Mutating a minibinder against Cmr5

A tyrosine lies amid the leucines and arginines of a mostly helical site on Cmr5, a bacterial protein associated with the CRISPR type III-B/RAMP module. The binder facing it has 63 residues. All structures and binding effects here are computed, and none has been measured.

Target sequence: MSPESRKAVARKAAIRRWTRVRFGAAGFGVLRLPGGEAIDAGLAALAGGEETIESLLVSLAAPRLKREGVPIPRELFPNANSRLYRLLGRTSGDMAHARYLAWLRQATSFADACASARLTRGKNA

Starting binder: MSKEEVKKLIKKILAKDPEYLKNIKKEFKEEYEYTKEDFGESGQSFEEFWFDMLKIWIEYRKK

Predicted structure:
Amino acid sequence: MSPESRKAVARKAAIRRWTRVRFGAAGFGVLRLPGGEAIDAGLAALAGGEETIESLLVSLAAPRLKREGVPIPRELFPNANSRLYRLLGRTSGDMAHARYLAWLRQATSFADACASARLTRGKNA
Amino acid sequence: MSKEEVKKLIKKILAKDPEYLKNIKKEFKEEYEYTKEDFGESGQSFEEFWFDMLKIWIEYRKK
Repeated sequence: MSPESRKAVARKAAIRRWTRVRFGAAGFGVLRLPGGEAIDAGLAALAGGEETIESLLVSLAAPRLKREGVPIPRELFPNANSRLYRLLGRTSGDMAHARYLAWLRQATSFADACASARLTRGKNA
Repeated sequence: MSKEEVKKLIKKILAKDPEYLKNIKKEFKEEYEYTKEDFGESGQSFEEFWFDMLKIWIEYRKK
């Protein structure tokens, strides 16, 4: 396993540990938050340096997600709005507009659910 | 695709459905402003972002 692959594995493990500590579960999908599975996938992909719909979504929402206590990796994809739309255009054609907006709204719903649910976020984080 | 080619294709589309792009642009502008306020600054202005999206959209809507 390459040094870069070992770093990616370690980052993924750290994210799962922080999520368990802060939210009581190893992932947001297990907590059944709206969009939680997408955020889980995005965090894993970011930790691995992989550009996916989900990692781009997390990249563009990162400041808000950090405020909600989500353990966000340091390195994010720049220009995530345009990159996400481009990826959706390649896979969805005419549906790219509607899907882009739907993905953004899912990230918003997730963040609002975190704030509303009063999940276990350390006061001394 | 050059900027001039994009402009020509936009004119063709507007001739067939002048409200379609206007409505889509309005939705994206509203969402762009909301995400900027809530999620933070992006690396692009709205006009840069919209132009990139138009290029992609035109490429996948050609008939």

Each variant mutates the template, meaning the best binder so far.

Variant 1. Tyr34Ile, Asp52Glu and Tyr60Arg replace residues that respectively meet target Thr108, graze Ser82 and lie against Gly89 and Gly93. Predicted binding is improved, and this becomes the template. Glu52 forms a salt bridge with target Arg86, while Ile34 and Arg60 make little contact. Glutamate's longer reach may explain the gain, though no mutation is isolated.

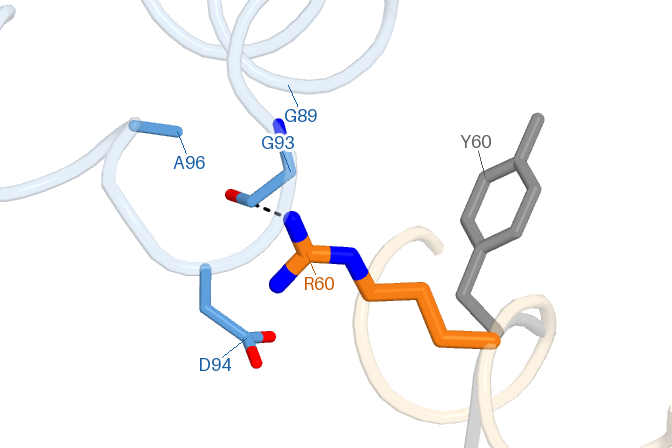
Tyr60Arg near target Gly89, Gly93 and Asp94, with the old binder overlaid on the new pose, the old side chain gray, the new orange and target residues blue. Only one of the repeated predictions is pictured each time, with dashes for its possible hydrogen bonds; a bond that most other predictions lack is treated as absent in the text.

Variant 2. Ile24Val changes a residue without steady contact, and Glu31Ala one that hydrogen-bonds to target His97 and touches Leu101. The variant ranks higher, and both mutations are kept. The pose shifts: Val24 meets target His97, Ala31 meets Tyr100, and binder Tyr20 gains contacts with target Asp94 and His97. Smaller side chains may let the helix settle closer.

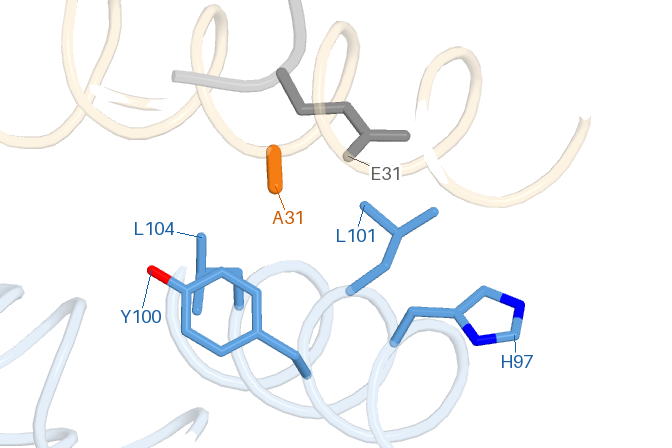
Glu31Ala beside target His97, Tyr100, Leu101 and Leu104.

Variant 3. Tyr20His, Gln44Arg, Met53Phe and Glu59Asp come together. Tyr20 hydrogen-bonds to the target's Asp94 backbone and Gln44 to its Asn81; Met53 touches its Asn81, Tyr85 and Tyr100, and Glu59 grazes its Arg86. The calculation disfavors the set. Phe53 keeps methionine's partners, but the other three lose contact, so the missing hydrogen bonds are a plausible cost.

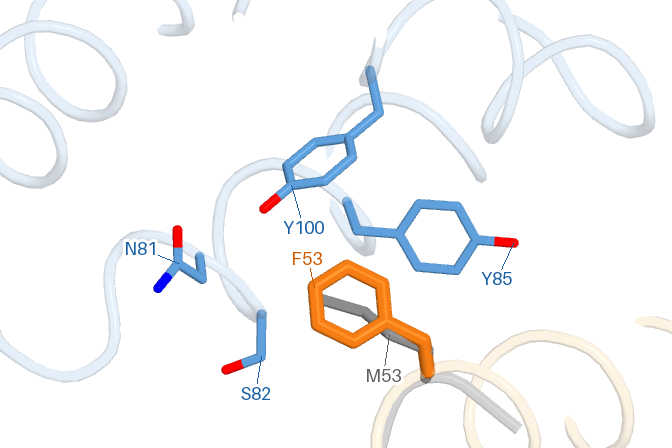
Met53Phe among target Asn81, Ser82, Tyr85 and Tyr100.

Variant 4. Ile34Val and Arg60Asn shorten two side chains. In the template, Ile34 rests on target Leu104, and Arg60 lies along target Gly89 and Gly93, hydrogen-bonding to the latter's backbone. Predicted binding is greatly reduced. Val34 has no steady partner and Asn60 retains only Gly89, suggesting that reach matters at one or both positions.

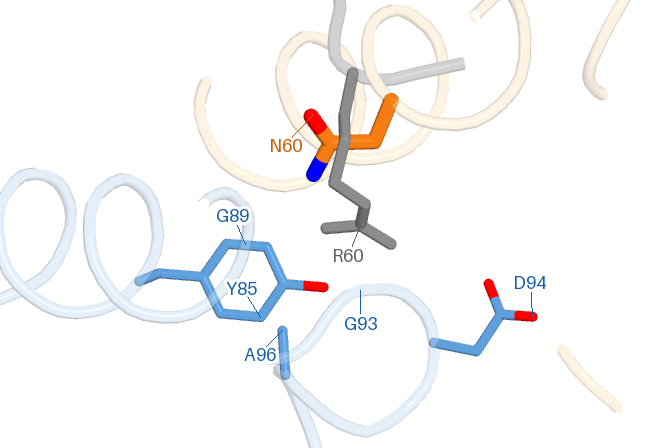
Arg60Asn near target Gly89, Gly93 and Asp94.

Variant 5. Glu27His replaces a residue that hydrogen-bonds to target His97 and touches Leu101, while Ser42Val alters a loop residue without steady contact. This pair is favored and carried forward. His27 lies against target His97, Ala98 and Leu101, and Val42 remains free. The ring probably covers this partly nonpolar patch better than a carboxylate does.

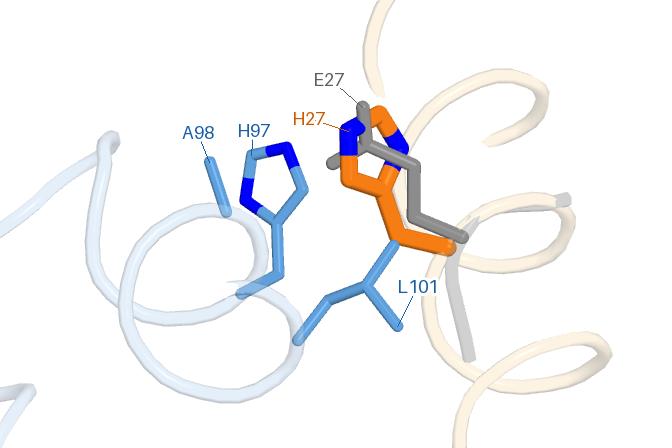
Glu27His beside target His97, Ala98 and Leu101.

Variant 6. Phe39Asn and Met53Thr alter two hydrophobic contacts: Phe39 with target Leu60, Ala61, Leu104 and Ala107, and Met53 with target Asn81, Tyr85 and Tyr100. The variant ranks far lower and cannot be placed reliably on the target. Short polar side chains presumably leave one or both patches poorly filled.

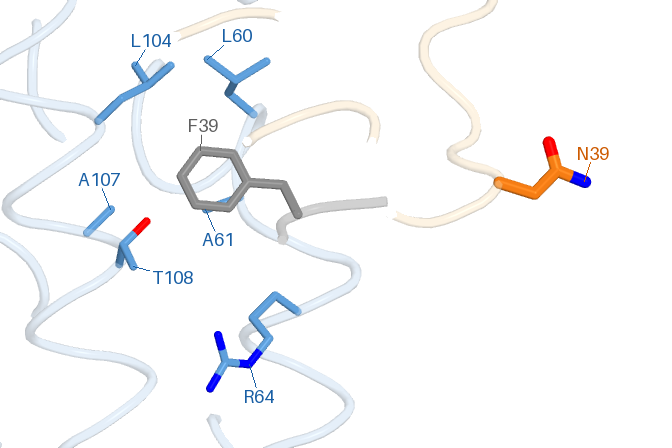
Phe39Asn, overlaid on the earlier pose, near target Leu60, Ala61, Leu104 and Ala107.

Variant 7. Ala31Ile enlarges the residue against target Tyr100. Asp38His replaces an acid that pairs with target Arg64 and hydrogen-bonds to Thr108 and, through its backbone, Arg67. Predicted binding is sharply reduced, and no trustworthy pose emerges. Crowding at Tyr100, loss of the Arg64 interaction, or both could be responsible.

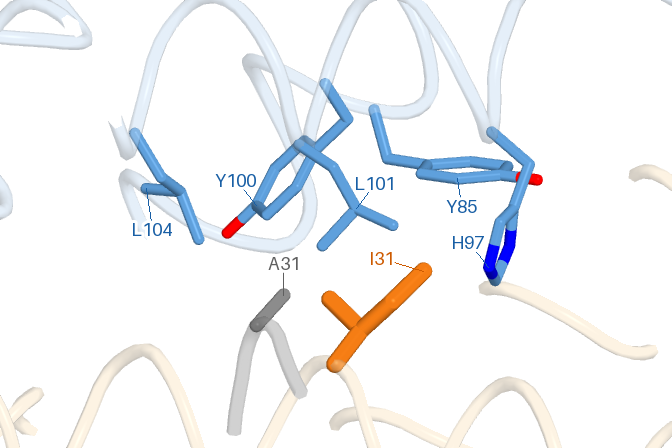
Ala31Ile with target Tyr85, His97, Tyr100 and Leu104.

Variant 8. Asp38Asn neutralizes the partner of target Arg64, and Glu41Gln a loop residue with no steady contact. Predicted binding is essentially unchanged, so the template stays. Asn38 hydrogen-bonds to Arg64, while Gln41 bonds to the target's Leu60 backbone and touches Pro63. The salt bridge may be dispensable, or its loss offset by these contacts and less repulsion from target Asp112.

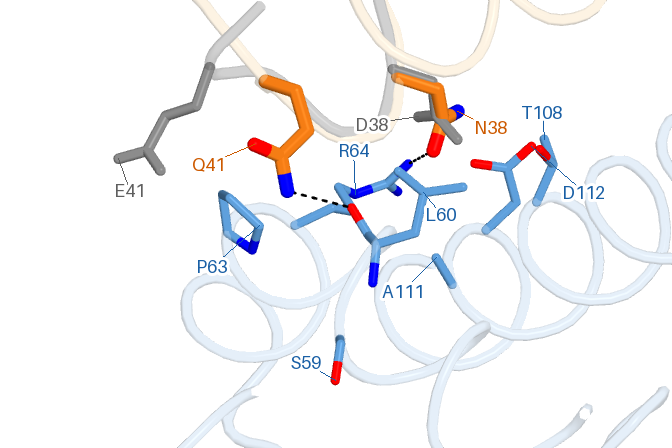
Asp38Asn and Glu41Gln near target Leu60, Pro63, Arg64, Thr108 and Asp112.

Variant 9. Glu41Met changes the same free loop residue, and Phe49Trp enlarges a ring touching target Asn81. The pair ranks lower. Met41 finds no partner, Trp49 meets target Tyr100, and the binder loses backbone hydrogen bonds to target Arg64 and Arg67. The larger ring may nudge the binder out of position.

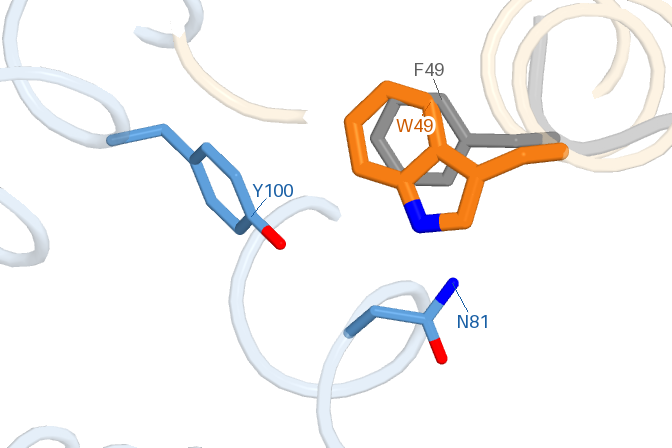
Phe49Trp beside target Asn81 and Tyr100.

Variant 10. Phe28Met replaces a ring against target Tyr85, His97 and Tyr100, and Asp38Tyr the acid bonded to target Arg64 and Thr108. The calculation strongly disfavors this variant. Met28 keeps all three partners; Tyr38 bonds to the Thr108 backbone but only rests against Arg64. Losing that polar pairing may contribute, as may binder Met53 leaving target Tyr100.

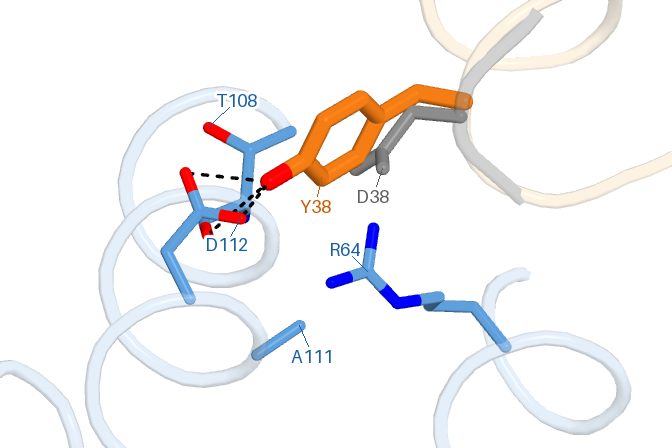
Asp38Tyr near target Arg64, Thr108 and Asp112.

Variant 11. Asn23Ser alters a residue brushing target His97, and Phe39Arg the ring on the patch around target Leu60 and Leu104. Predicted binding is much reduced. Ser23 still brushes His97, but Arg39 only grazes target Asn81, and binder Asp38 loses target Arg67 and Thr108. A positive charge likely suits neither the nonpolar patch nor nearby target Arg64.

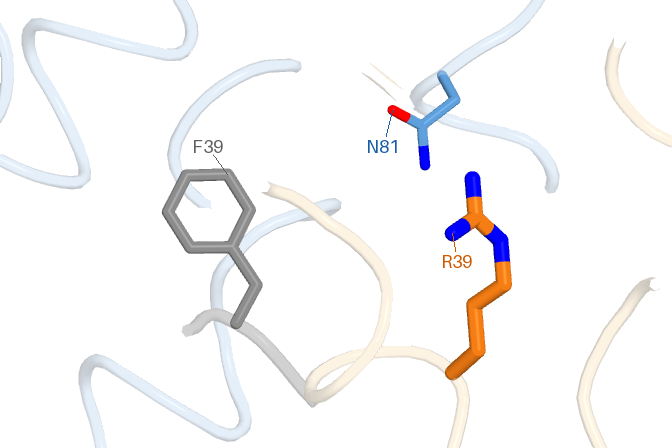
Phe39Arg near target Asn81, with the old binder overlaid on the new pose.

Variant 12. Phe39Tyr adds a hydroxyl to the ring on that patch, and Trp57Leu replaces a residue skimming target Tyr85. The result ranks lower. Tyr39 keeps the patch and adds hydrogen bonds to target Thr108 and the Leu104 backbone. Leu57 makes no steady contact, however, and binder Tyr20 and Val24 leave target His97. These losses may outweigh the new bonds.

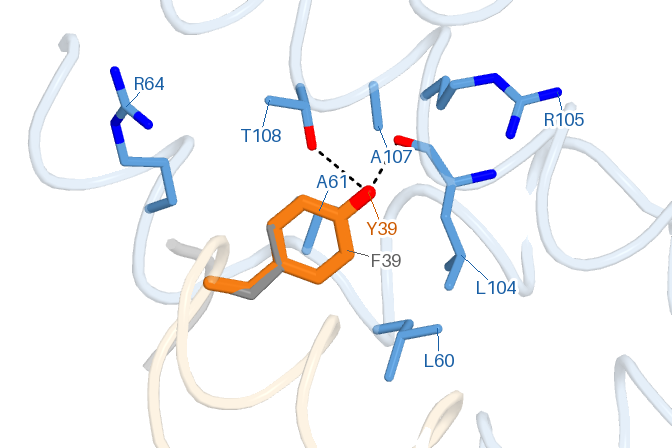
Phe39Tyr among target Leu60, Ala61, Leu104, Ala107 and Thr108.

Variant 13. Ile34His changes the contact with target Leu104, and Met53Ile the one spanning target Asn81, Tyr85 and Tyr100. The pair is heavily disfavored. His34 loses contact and Ile53 keeps only Tyr85. A polar ring may match leucine poorly, and branched isoleucine probably lacks methionine's flexible reach.

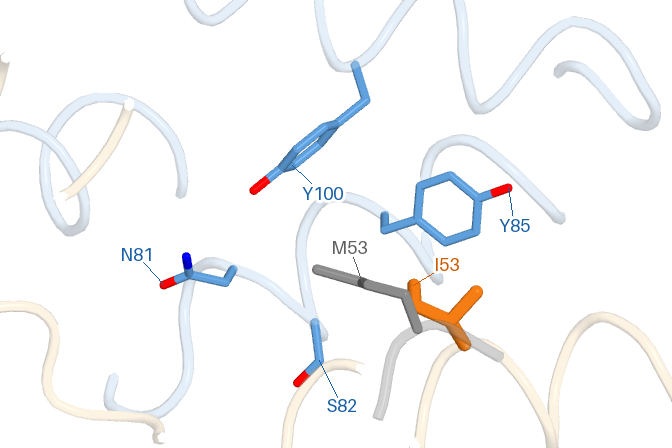
Met53Ile with target Asn81, Ser82, Tyr85 and Tyr100.

Variant 14. Tyr20Leu, His27Glu, Phe28Leu and Ile34Thr alter a helix face that touches target Tyr85, Asp94, His97, Ala98, Tyr100, Leu101 and Leu104. The variant ranks far lower. Leu20 and Thr34 lack steady partners, Glu27 keeps only target His97, and Leu28 loses target Tyr100. Salt bridges to target Arg64 and Arg105 also vanish. The cost may be cumulative and cannot be assigned to one mutation.

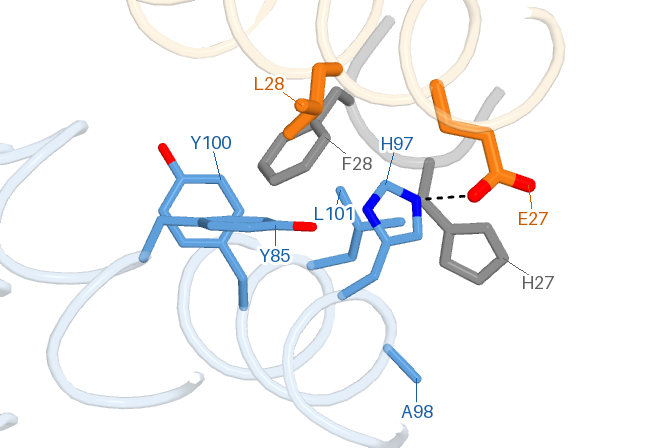
His27Glu and Phe28Leu near target Tyr85, His97, Tyr100 and Leu101.

Variant 15. The mutations are Glu30Gln, Ala31Glu, Glu52Val and Met53Glu. Glu30 touches target Leu101 and pairs with Arg105, Glu52 now only grazes target Ser82, and Ala31 and Met53 both meet target Tyr100. Predicted binding is severely reduced, leaving the pose uncertain. Burying two carboxylates near Tyr100 could be costly, as could losing the salt bridge.

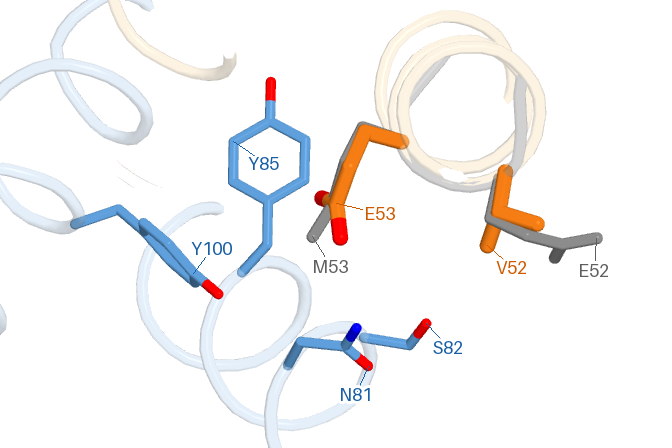
Met53Glu and Glu52Val, overlaid on the earlier pose, near target Asn81, Ser82, Tyr85 and Tyr100.

Variant 16. Leu9Glu and Glu41Gln change residues without steady contact, Tyr20Leu replaces a partner of target Asp94 and His97, and Thr35Glu lengthens a residue grazing target Leu60 and Leu104. The calculation favors the set, and all four enter the template. Glu35 lies against both leucines and hydrogen-bonds to target Asn81 and Tyr100, while Gln41 bonds to the target's Leu60 backbone. Glu9 and Leu20 lack steady partners. Glu35 is a plausible contributor, combining a nonpolar stem with a polar tip.

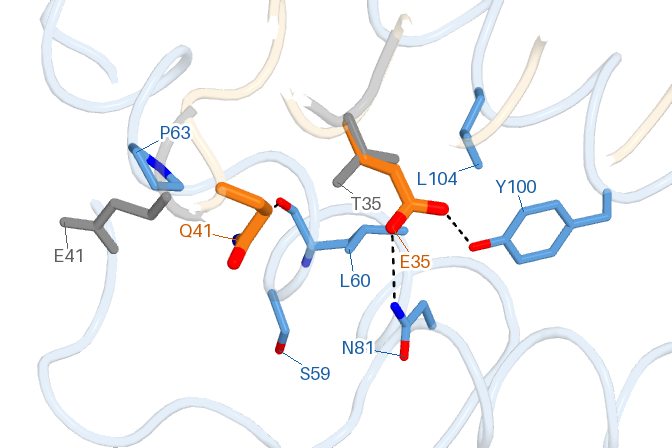
Thr35Glu and Glu41Gln near target Leu60, Asn81, Tyr100 and Leu104.

Variant 17. Asp38Tyr replaces the partner of target Arg64 and Thr108, and Gly40Ile a loop residue brushing target Pro63. Predicted binding is reduced. Tyr38 moves to target Leu60, Ala80 and Asn81, and Ile40 has no steady contact. Binder Glu35 trades its two hydrogen bonds for a salt bridge with Arg64. Added bulk or a stiffer loop may force this rearrangement.

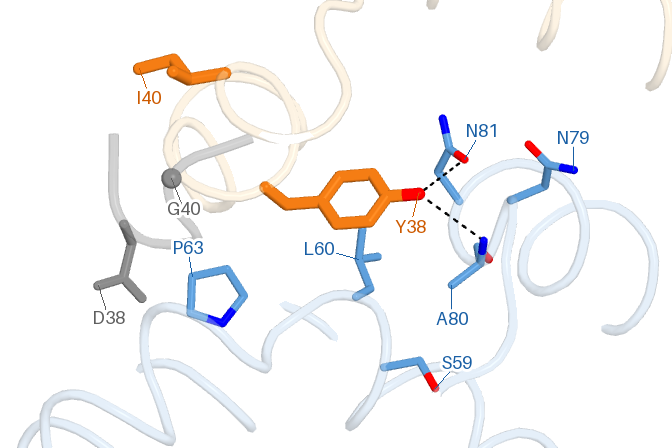
Asp38Tyr and Gly40Ile near target Leu60, Pro63, Ala80 and Asn81, with the old binder overlaid on the new pose.

Variant 18. Lys3Glu and Leu14Lys change first-helix residues without steady contact, while Phe28Leu replaces the ring against target Tyr85, His97 and Tyr100. The variant ranks higher and is kept. Leu28 retains Tyr85 and His97, and Glu3 and Lys14 remain free. Binder His27 gains a hydrogen bond to target His97, and binder Trp57 one to target Asp94. Leucine may permit better seating, though the contacts do not settle the cause.

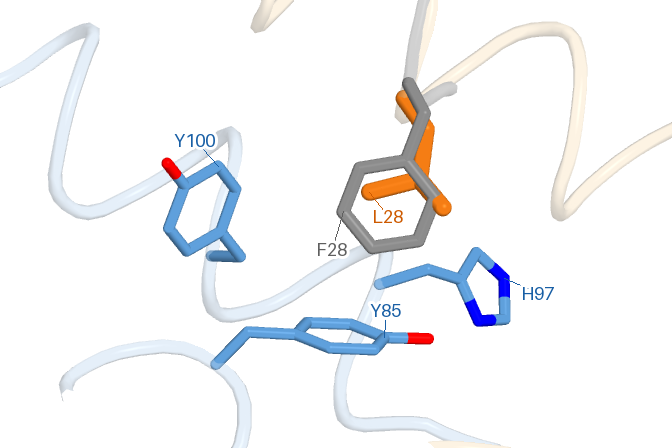
Phe28Leu beside target Tyr85, His97 and Tyr100.

Variant 18 is the best design overall, with predicted binding greatly improved over the start. It carries the mutations of variants 1, 2, 5, 16 and 18.

Final binder: MSEEEVKKEIKKIKAKDPELLKNVKKHLKEAYEIEKEDFGQVGQSFEEFWFEMLKIWIERRKK

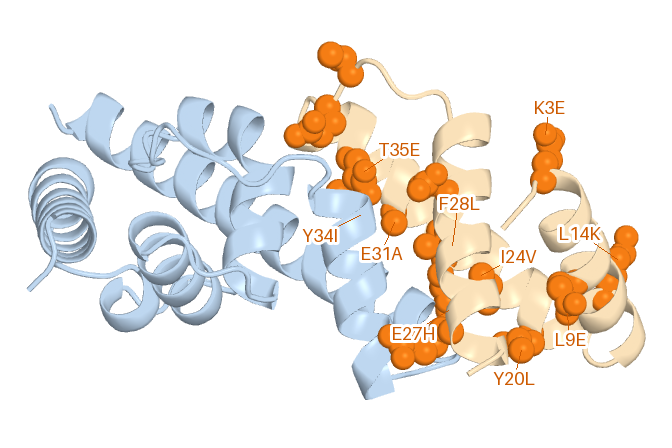
The final complex, with the target pale blue, the binder pale orange and side chains that differ from the start as orange spheres.

Because mutations always come in groups, preferences at single positions are inferences. The predictions favor a hydrophobic core: binder Phe39 on target Leu60, Ala61, Leu104 and Ala107, Ile34 on target Leu104, flexible Met53 against target Tyr85 and Tyr100, and small Ala31 facing Tyr100. Binder Val24, His27 and Leu28 surround target His97, and the unmutated Ile56 lies along target Ser82, Tyr85 and Arg86.

Around this core, the predictions favor matched polar groups: binder Glu35 reaching target Asn81 and Tyr100, Glu30 pairing with target Arg105, and aspartate, or possibly asparagine, at binder position 38 facing target Arg64. They disfavor designs with polar or charged replacements at binder positions 39 and 53, a shorter or polar residue at 34, extra bulk at 31, or a ring at 38.